# Fitting an antibody to a bacterial virulence factor domain

How does an antibody grip a surface where arginines, acidic side chains and greasy patches lie close together? Burying a hydrophobic group can pay well, but burying a charge strips away water that a partner must replace. That is the problem posed by our target, a bacterial virulence factor domain-containing protein.

The target sequence: MGSPSSAGARATASSSPRSPGSRSEGSRSPELTVISWRDIPAQVVGGSGRSATRVQLSERFQEAIDAAAMKAGLHGTDGYLGEWRRAALACGDDLAVAVSAEAERIEQTMTDDDLARLARAGGRENA

The starting antibody Fv: VH: QVQLVQSGAEVKKPGASVKVSCKASGYTYPFYFMHWVRQAPGQGLEWMGYIDMRKGAAKYNEKFRGKATMTSDTSASTAYMELSSLRSDDTAVYYCARGDVIFSDLDYWGQGTTVTVSS VL: DIVMTQSPSTLSASVGDRVTITCKASQDIGSYLAWYQQKPGKAPKLLISDADDLESGVPSRFSGSGSGTEFTLTISSLQPDDFATYFCQQYYTQSPTFGQGTKLEIK

Modelled complex:
Amino acid sequence: MGSPSSAGARATASSSPRSPGSRSEGSRSPELTVISWRDIPAQVVGGSGRSATRVQLSERFQEAIDAAAMKAGLHGTDGYLGEWRRAALACGDDLAVAVSAEAERIEQTMTDDDLARLARAGGRENA
Amino acid sequence: QVQLVQSGAEVKKPGASVKVSCKASGYTYPFYFMHWVRQAPGQGLEWMGYIDMRKGAAKYNEKFRGKATMTSDTSASTAYMELSSLRSDDTAVYYCARGDVIFSDLDYWGQGTTVTVSS
Amino acid sequence: DIVMTQSPSTLSASVGDRVTITCKASQDIGSYLAWYQQKPGKAPKLLISDADDLESGVPSRFSGSGSGTEFTLTISSLQPDDFATYFCQQYYTQSPTFGQGTKLEIK
């Protein structure tokens, strides 16, 4: 029952796509991706293509996203779809383990009260 | 094993409509958006839009807004695309293809549905 | 819309040749680029994602490179099975777009 911390706050340093300068020449460090609607996470992905590991967060996250979209007046519009974000996080070499661990971390650190607060704020952490 | 199986070929007259289906198996919703991609004879691939399989919300390439209507039946794991007011230049193969929640390559494709519009 | 421009539109080559196909994006798309192979009468097949990440089962003679606005697909030693049409696709935005295609033909 400790105070919830803002889960993934350090991962929100950039929600924009990776730039050319974020990758070393000749090789890339392992990364996972957190996909969020505004500041509400929804899915964790490791790798790409058919072999990507994907974990959907539990339904309470989707419910919070739905409520946030209604609060923001974006329900039923292209505007709702336009608020999806992705953020890359460095991780270890075992992408399946890394994805599962990050999904579990988000589930454990973002409480129902955190999600309710985000939903009332239209999905924005500092609104 | 992920599979996308599309409905069979259609021959239509100008002015008619057609509804193509794409049944998905081998994965769970809502992990994926279903994209629709067309290919006119001898031409390249043209993205038409995608549908959120769980919520039924769709994003359209503006070129196809008003022409295409995308829907889904979550209980049947099936996406649909209806094309209205068909013209001869709507003759094409129409593919469904799987994507991630939002930002995705298209890793699995249906076999394609040929729609032929002739007078 | 992000415009993806491939060059050349048609490429004639012989078995054993090294071939390179270029894809140029109208804006910086990072590494959010995929390559597809399509044979006549068949659906496209994903070859490469994330600009340089080969799909499982794709022969190692295929490779991808690039970031930002310019990307290449290379086949190091062309085989008969490689004659097909190749497409790049950006997925940087939620409205992905394809290049116009490069038809690789036997010389």
């Amino acid at each position: 029952m400790g105070s919830p911390s803002s889960a993934g706050a350090r991962a929100t340093a950039s929600s924009s796509p990776r730039s050319p300068g974020s990758r070393s020449e000749g090789s890339r460090s392992p990364e996972l991706t957190v996909i969020s609607w505004r500041d509400i996470p929804a899915q964790v992905v490791g790798g790409s293509g058919r072999s990507a590991t994907r974990v959907q967060l539990s339904e309470r996250f989707q419910e919070a996203i739905d409520a946030a979209a209604m609060k923001a007046g974006l329900h039923g519009t292209d505007g709702y779809l336009g608020e999806w974000r992705r953020a890359a996080l460095a991780c270890g070499d075992d992408l399946a383990v890394a994805v599962s661990a990050e999904a579990e971390r988000i589930e454990q650190t973002m409480t129902d009260d955190d999600l309710a607060r985000l939903a009332r704020a239209g999905g924005r952490e500092n609104a | 094993q992920v599979q996308l199986v599309q409905s069979g070929a259609e021959v239509k007259k100008p002015g008619a409509s057609v509804k193509v289906s794409c049944k998905a198996s081998g994965y769970t919703y809502p992990f994926y958006f279903m994209h629709w991609v067309r290919q006119a004879p001898g031409q390249g691939l043209e993205w038409m839009g995608y549908i959120d399989m769980r919520k039924g919300a769709a994003k359209y390439n503006e070129k196809f807004r008003g022409k295409a209507t995308m829907t889904s039946d979550t209980s049947a794991s099936t996406a649909y695309m209806e094309l209205s007011s068909l013209r001869s230049d709507d003759t094409a193969v129409y593919y469904c293809a799987r994507g991630d929640v939002i930002f995705s390559d298209l890793d699995y494709w249906g076999q394609g549905t040929t729609v032929t519009v002739s007078s | 819309d992000i415009v993806m421009t491939q060059s050349p539109s048609t490429l004639s080559a012989s078995v054993g040749d090294r071939v390179t196909i270029t894809c140029k994006a109208s804006q910086d798309i990072g590494s959010y680029l995929a390559w597809y192979q399509q044979k006549p009468g068949k659906a496209p097949k994903l070859l490469i994602s994330d600009a340089d990440d080969l799909e499982s089962g794709v022969p190692s003679r295929f490779s991808g490179s690039g970031s930002g606005t310019e990307f290449t697909l290379t086949i190091s030693s062309l085989q008969p099975d490689d004659f097909a049409t190749y497409f790049c696709q950006q997925y940087y935005t939620q409205s992905p777009t394809f290049g116009q295609g490069t038809k690789l033909e036997i010389k």

All structures and outcomes here are predictions from a model, untested by experiment. Binder residues are marked HC (heavy chain) or LC (light chain), and unmarked residues belong to the target. Numbering is sequential along each chain. Each step mutates the incumbent, the best design so far.

## 1. What does D to F at HC position 52 do?

It is computed to be neutral, so the starting design stays. The aspartate only grazes Y80, whereas phenylalanine rests against Y80 and W84. The added aromatic contact brings no evident benefit.

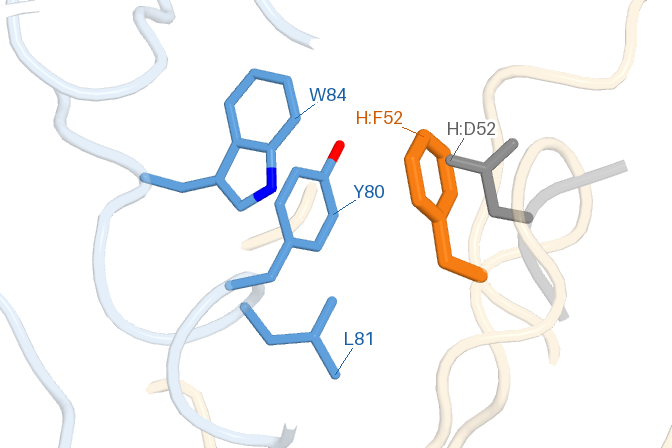
HC D to F at position 52 near Y80, L81 and W84, with the old side chain gray, the new one orange and target residues blue. Each close-up shows one of several predicted models, with close polar atoms joined by dashes; the text follows the consensus of the predictions, so the two can differ.

## 2. What about K to I at HC position 59, with F to Y at HC position 103?

The prediction hardly moves, and neither mutation is kept. Isoleucine makes fuller contact with L81 than lysine does. Tyrosine hydrogen-bonds to the W84 backbone and still meets R86, but gives up phenylalanine's packing against W84 and R85.

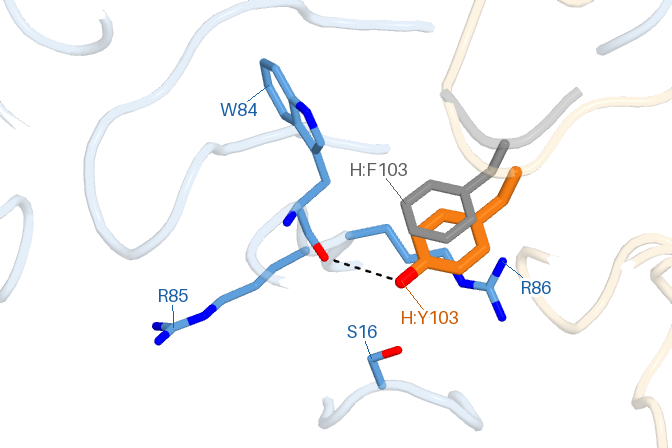
HC F to Y at position 103, beside W84, R85 and R86.

## 3. How does V to N at HC position 101 fare?

It brings a predicted gain and joins the incumbent. Valine merely brushes Q43, while asparagine settles against I35. In later structures its amide also hydrogen-bonds to Q43, suggesting that this partly polar spot suits a small polar side chain.

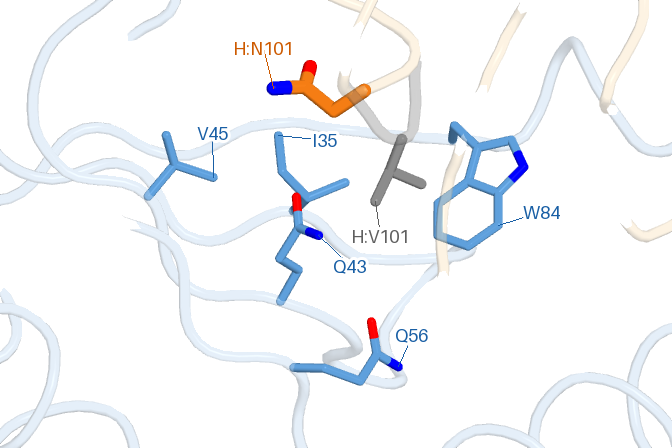
HC V to N at position 101, with I35, Q43 and V45.

## 4. Does G to D at LC position 30 matter?

No change is predicted, and glycine stays. It has no lasting contact with the target, and aspartate only skims P17, so the new charge finds no partner.

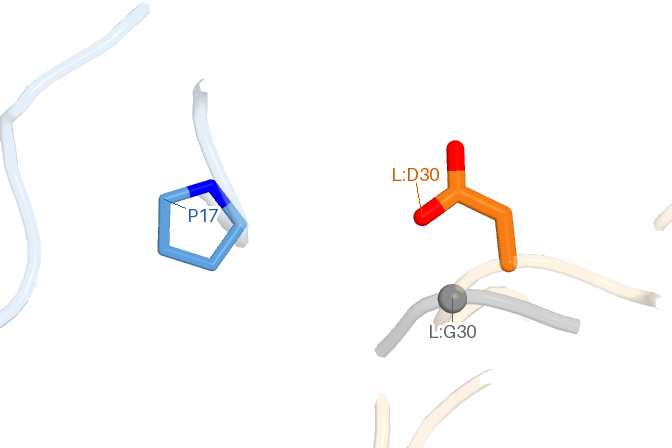
LC G to D at position 30, near P17.

## 5. What follows from I to P at HC position 102?

The mutation is computed to be favorable and is carried forward. Proline keeps isoleucine's contact with W84 and also reaches I35. Its compact ring may fit this hydrophobic patch better, or help by stiffening the third HC binding loop.

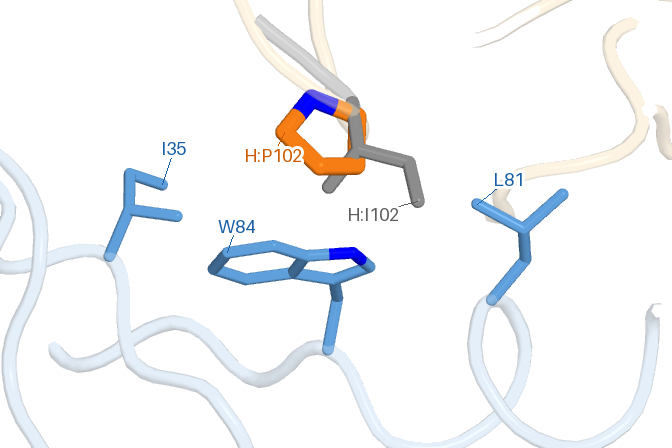
HC I to P at position 102, with I35, L81 and W84.

## 6. What does A to L at HC position 57 change?

The result is a predicted gain, and leucine enters the incumbent. Alanine touches only L81, but leucine spans G76, Y80 and L81. The longer side chain probably buries more of this nonpolar surface.

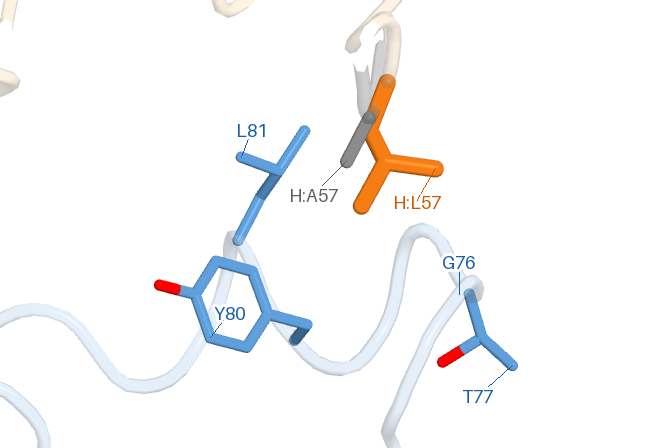
HC A to L at position 57, beside G76, Y80 and L81.

## 7. How about F to Y at HC position 31?

This is computed to be neutral, so phenylalanine remains. Its ring lies among I35, Q43, Q56 and W84, of which tyrosine retains only Q56. Elsewhere HC R54 gains a salt bridge to E59, which may offset the lost packing.

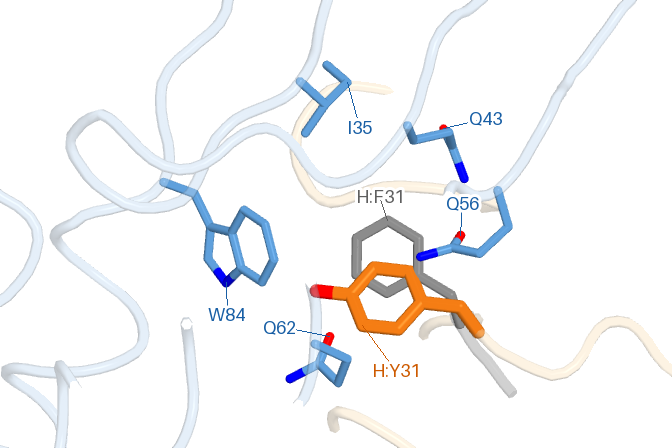
HC F to Y at position 31, with I35, Q43, Q56 and W84.

## 8. What happens with L to W at HC position 57 and A to W at HC position 58?

A large predicted loss follows, and both are dropped. HC W57 keeps leucine's contacts with G76 and Y80 and reaches A69 and H75, but leaves L81. HC W58, like the alanine, makes only glancing contacts. The binder shifts, perhaps to accommodate the bulk, though neither tryptophan can be blamed alone.

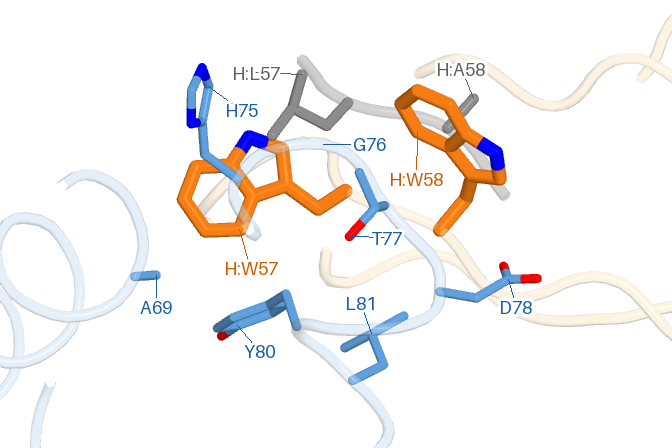
HC L to W at position 57 and A to W at position 58, near A69, H75, G76, Y80 and L81.

## 9. What is the effect of E to R at LC position 55?

The charge reversal is computed to be unfavorable and is discarded. Glutamate hydrogen-bonds to the R50 backbone, whereas arginine bonds to that of G49. HC D105 and HC D107 also lose their hydrogen bonds to this loop. A long, positive side chain near R50 plausibly unsettles the network.

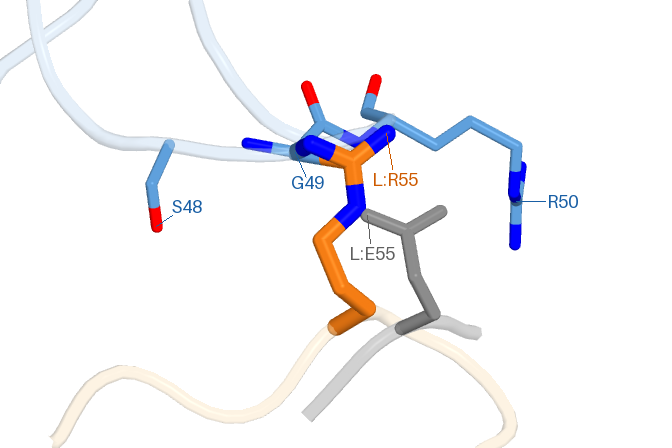
LC E to R at position 55, beside S48, G49 and R50.

## 10. What comes of D to E at HC position 105, with Y to I at LC position 91?

Neither gain nor loss is predicted, and the incumbent stands. Glutamate preserves the hydrogen bond to the G49 backbone and adds contact with S48 and G49. LC position 91 bonds to R86 through its own backbone, which isoleucine can also do.

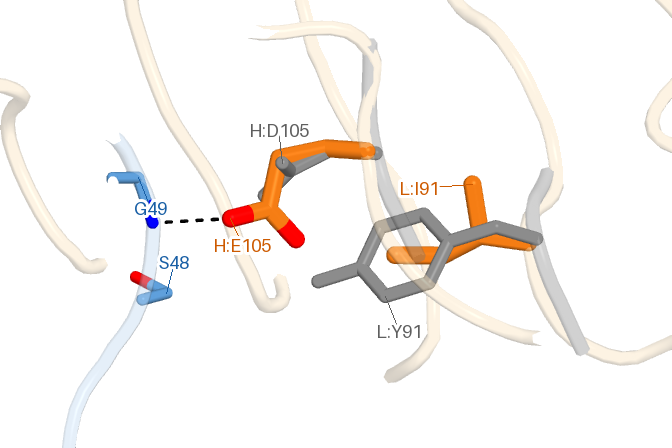
HC D to E at position 105 and LC Y to I at position 91, with S48 and G49, and the old binder overlaid on the new pose.

## 11. How does Y to E at LC position 32 turn out?

It gives a predicted loss, so tyrosine is retained. Tyrosine lies against R86 and hydrogen-bonds to it. Glutamate forms a salt bridge there, but the backbone bond from LC Y91 to R86 disappears. The ring may hold the arginine in place better than an opposite charge can.

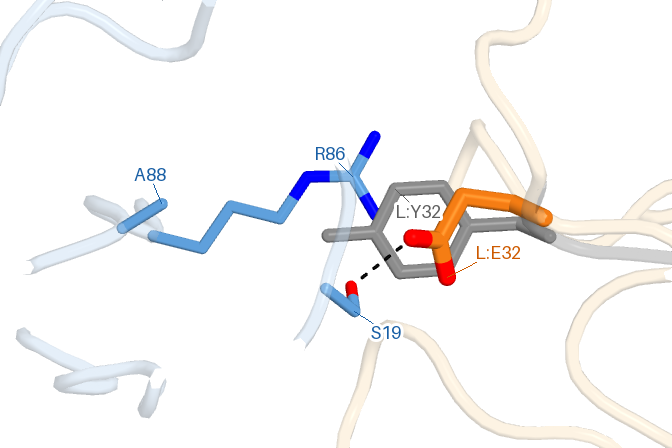
LC Y to E at position 32, with S19, R86 and A88.

## 12. What does K to F at HC position 55 do?

It is computed to be strongly unfavorable and is not kept. Lysine pairs its charge with D66 while leaning on Y80. Phenylalanine touches both but cannot form the salt bridge, probably leaving the acid poorly compensated beside a nonpolar ring.

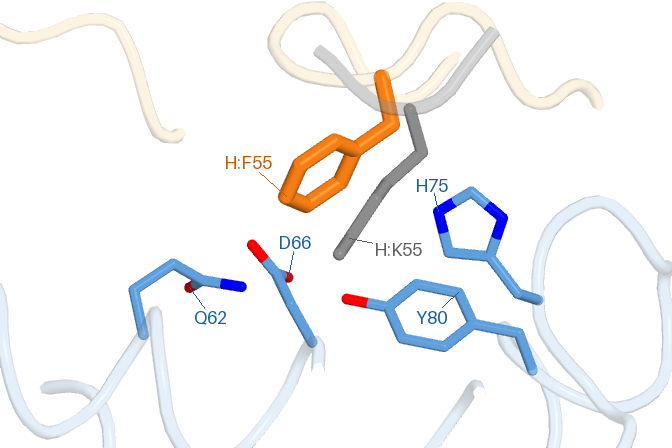
HC K to F at position 55, near D66 and Y80.

## 13. Does Y to H at HC position 29 make a difference?

The prediction is essentially level, and tyrosine stays. Histidine trades tyrosine's hydrogen bond and packing with the target's R54 for contact with Q56. Neither arrangement appears preferred.

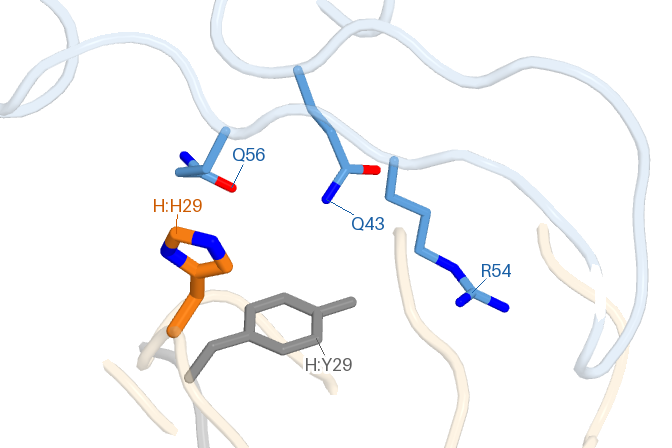
HC Y to H at position 29, with the target's Q43, R54 and Q56.

## 14. What about D to A at HC position 107, with E to Q at LC position 55?

Together they yield a predicted gain and become the incumbent. Alanine retains aspartate's contacts with G49 and R50, including the backbone hydrogen bond. Glutamine leaves those residues to bond with S48. The binder shifts, HC R54 pairs with D66, and the HC D100 backbone bonds to Q43. Shedding charge may make burial cheaper, but this step alone cannot apportion the credit.

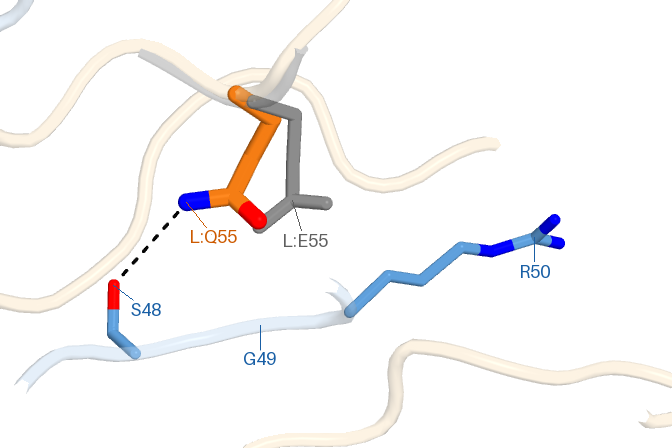
LC E to Q at position 55 near S48, G49 and R50, with the old binder overlaid on the new pose.

## 15. How do L to A at HC position 57 and F to R at HC position 103 fare?

The predicted loss is large, and both are rejected. Alanine gives up G76 and Y80. Arginine contacts P4 and R86 and bonds to the W84 backbone, but lacks phenylalanine's packing against W84 and R85. The binder moves, losing hydrogen bonds to Q43 and G49. Undoing step 6 probably contributes, while arginine's share is unknown.

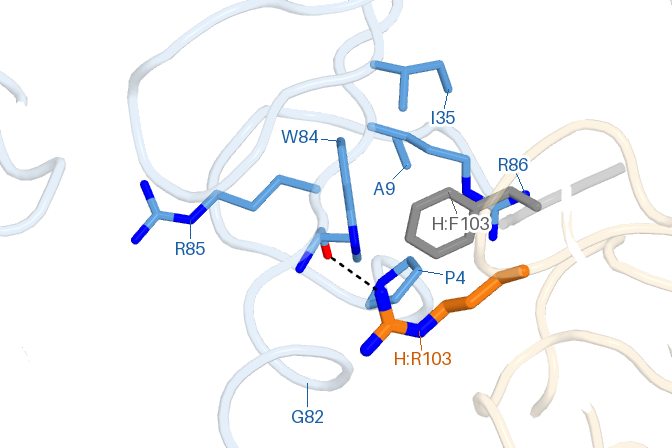
HC F to R at position 103, with P4, W84, R85 and R86.

## 16. What happens with Q to E at LC position 55?

The reversal is computed to be neutral, so glutamine stays. Glutamate leaves S48 for G49 and R50, forming a salt bridge with the latter. Since either residue serves, the gain in step 14 probably comes from HC A107.

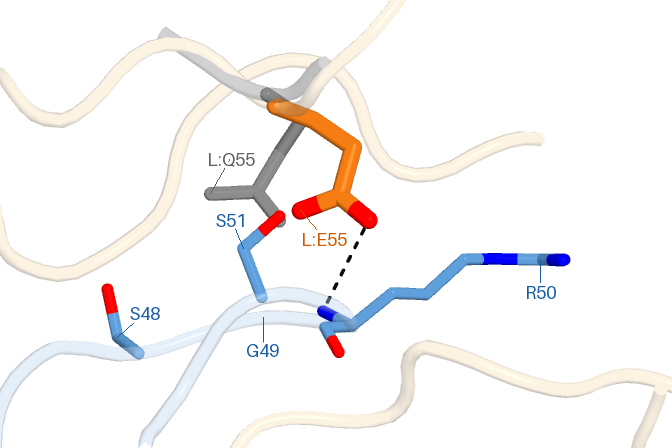
LC Q to E at position 55, beside S48, G49 and R50.

## What this target wants from a binder

The best design is the incumbent from step 14, a large predicted gain over the start, with a confidently modelled interface. Its HC carries A to L at position 57, V to N at 101, I to P at 102 and D to A at 107. Its LC carries E to Q at position 55.

The final sequence: VH: QVQLVQSGAEVKKPGASVKVSCKASGYTYPFYFMHWVRQAPGQGLEWMGYIDMRKGLAKYNEKFRGKATMTSDTSASTAYMELSSLRSDDTAVYYCARGDNPFSDLAYWGQGTTVTVSS VL: DIVMTQSPSTLSASVGDRVTITCKASQDIGSYLAWYQQKPGKAPKLLISDADDLQSGVPSRFSGSGSGTEFTLTISSLQPDDFATYFCQQYYTQSPTFGQGTKLEIK

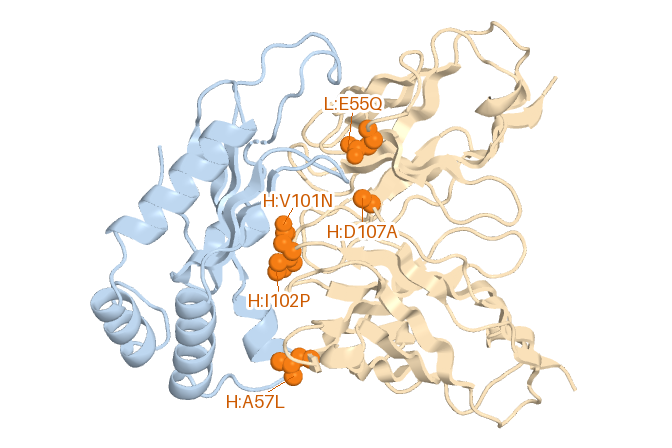
The final complex, with the target pale blue, the binder pale orange and mutated side chains as orange spheres.

The predictions favor moderately sized nonpolar side chains on the hydrophobic patch, with HC L57 against Y80 and L81 and HC P102 against W84. Nearby they favor a small amide at HC 101, by I35 and Q43. Phenylalanine at HC 103 covers W84 to R86, and tyrosine appears tolerated there.

Charge is favored selectively. HC 55 does better with lysine facing D66, yet LC 32 prefers tyrosine to an acid beside R86. Along the loop from S48 to R50, the predictions favor a small neutral residue at HC 107 and accept glutamine or glutamate at LC 55.

They argue against arginine at LC 55, paired tryptophans at HC 57 and 58, and shrinking HC 57 while placing arginine at HC 103. On this surface, an extra contact or salt bridge does not by itself ensure a predicted gain.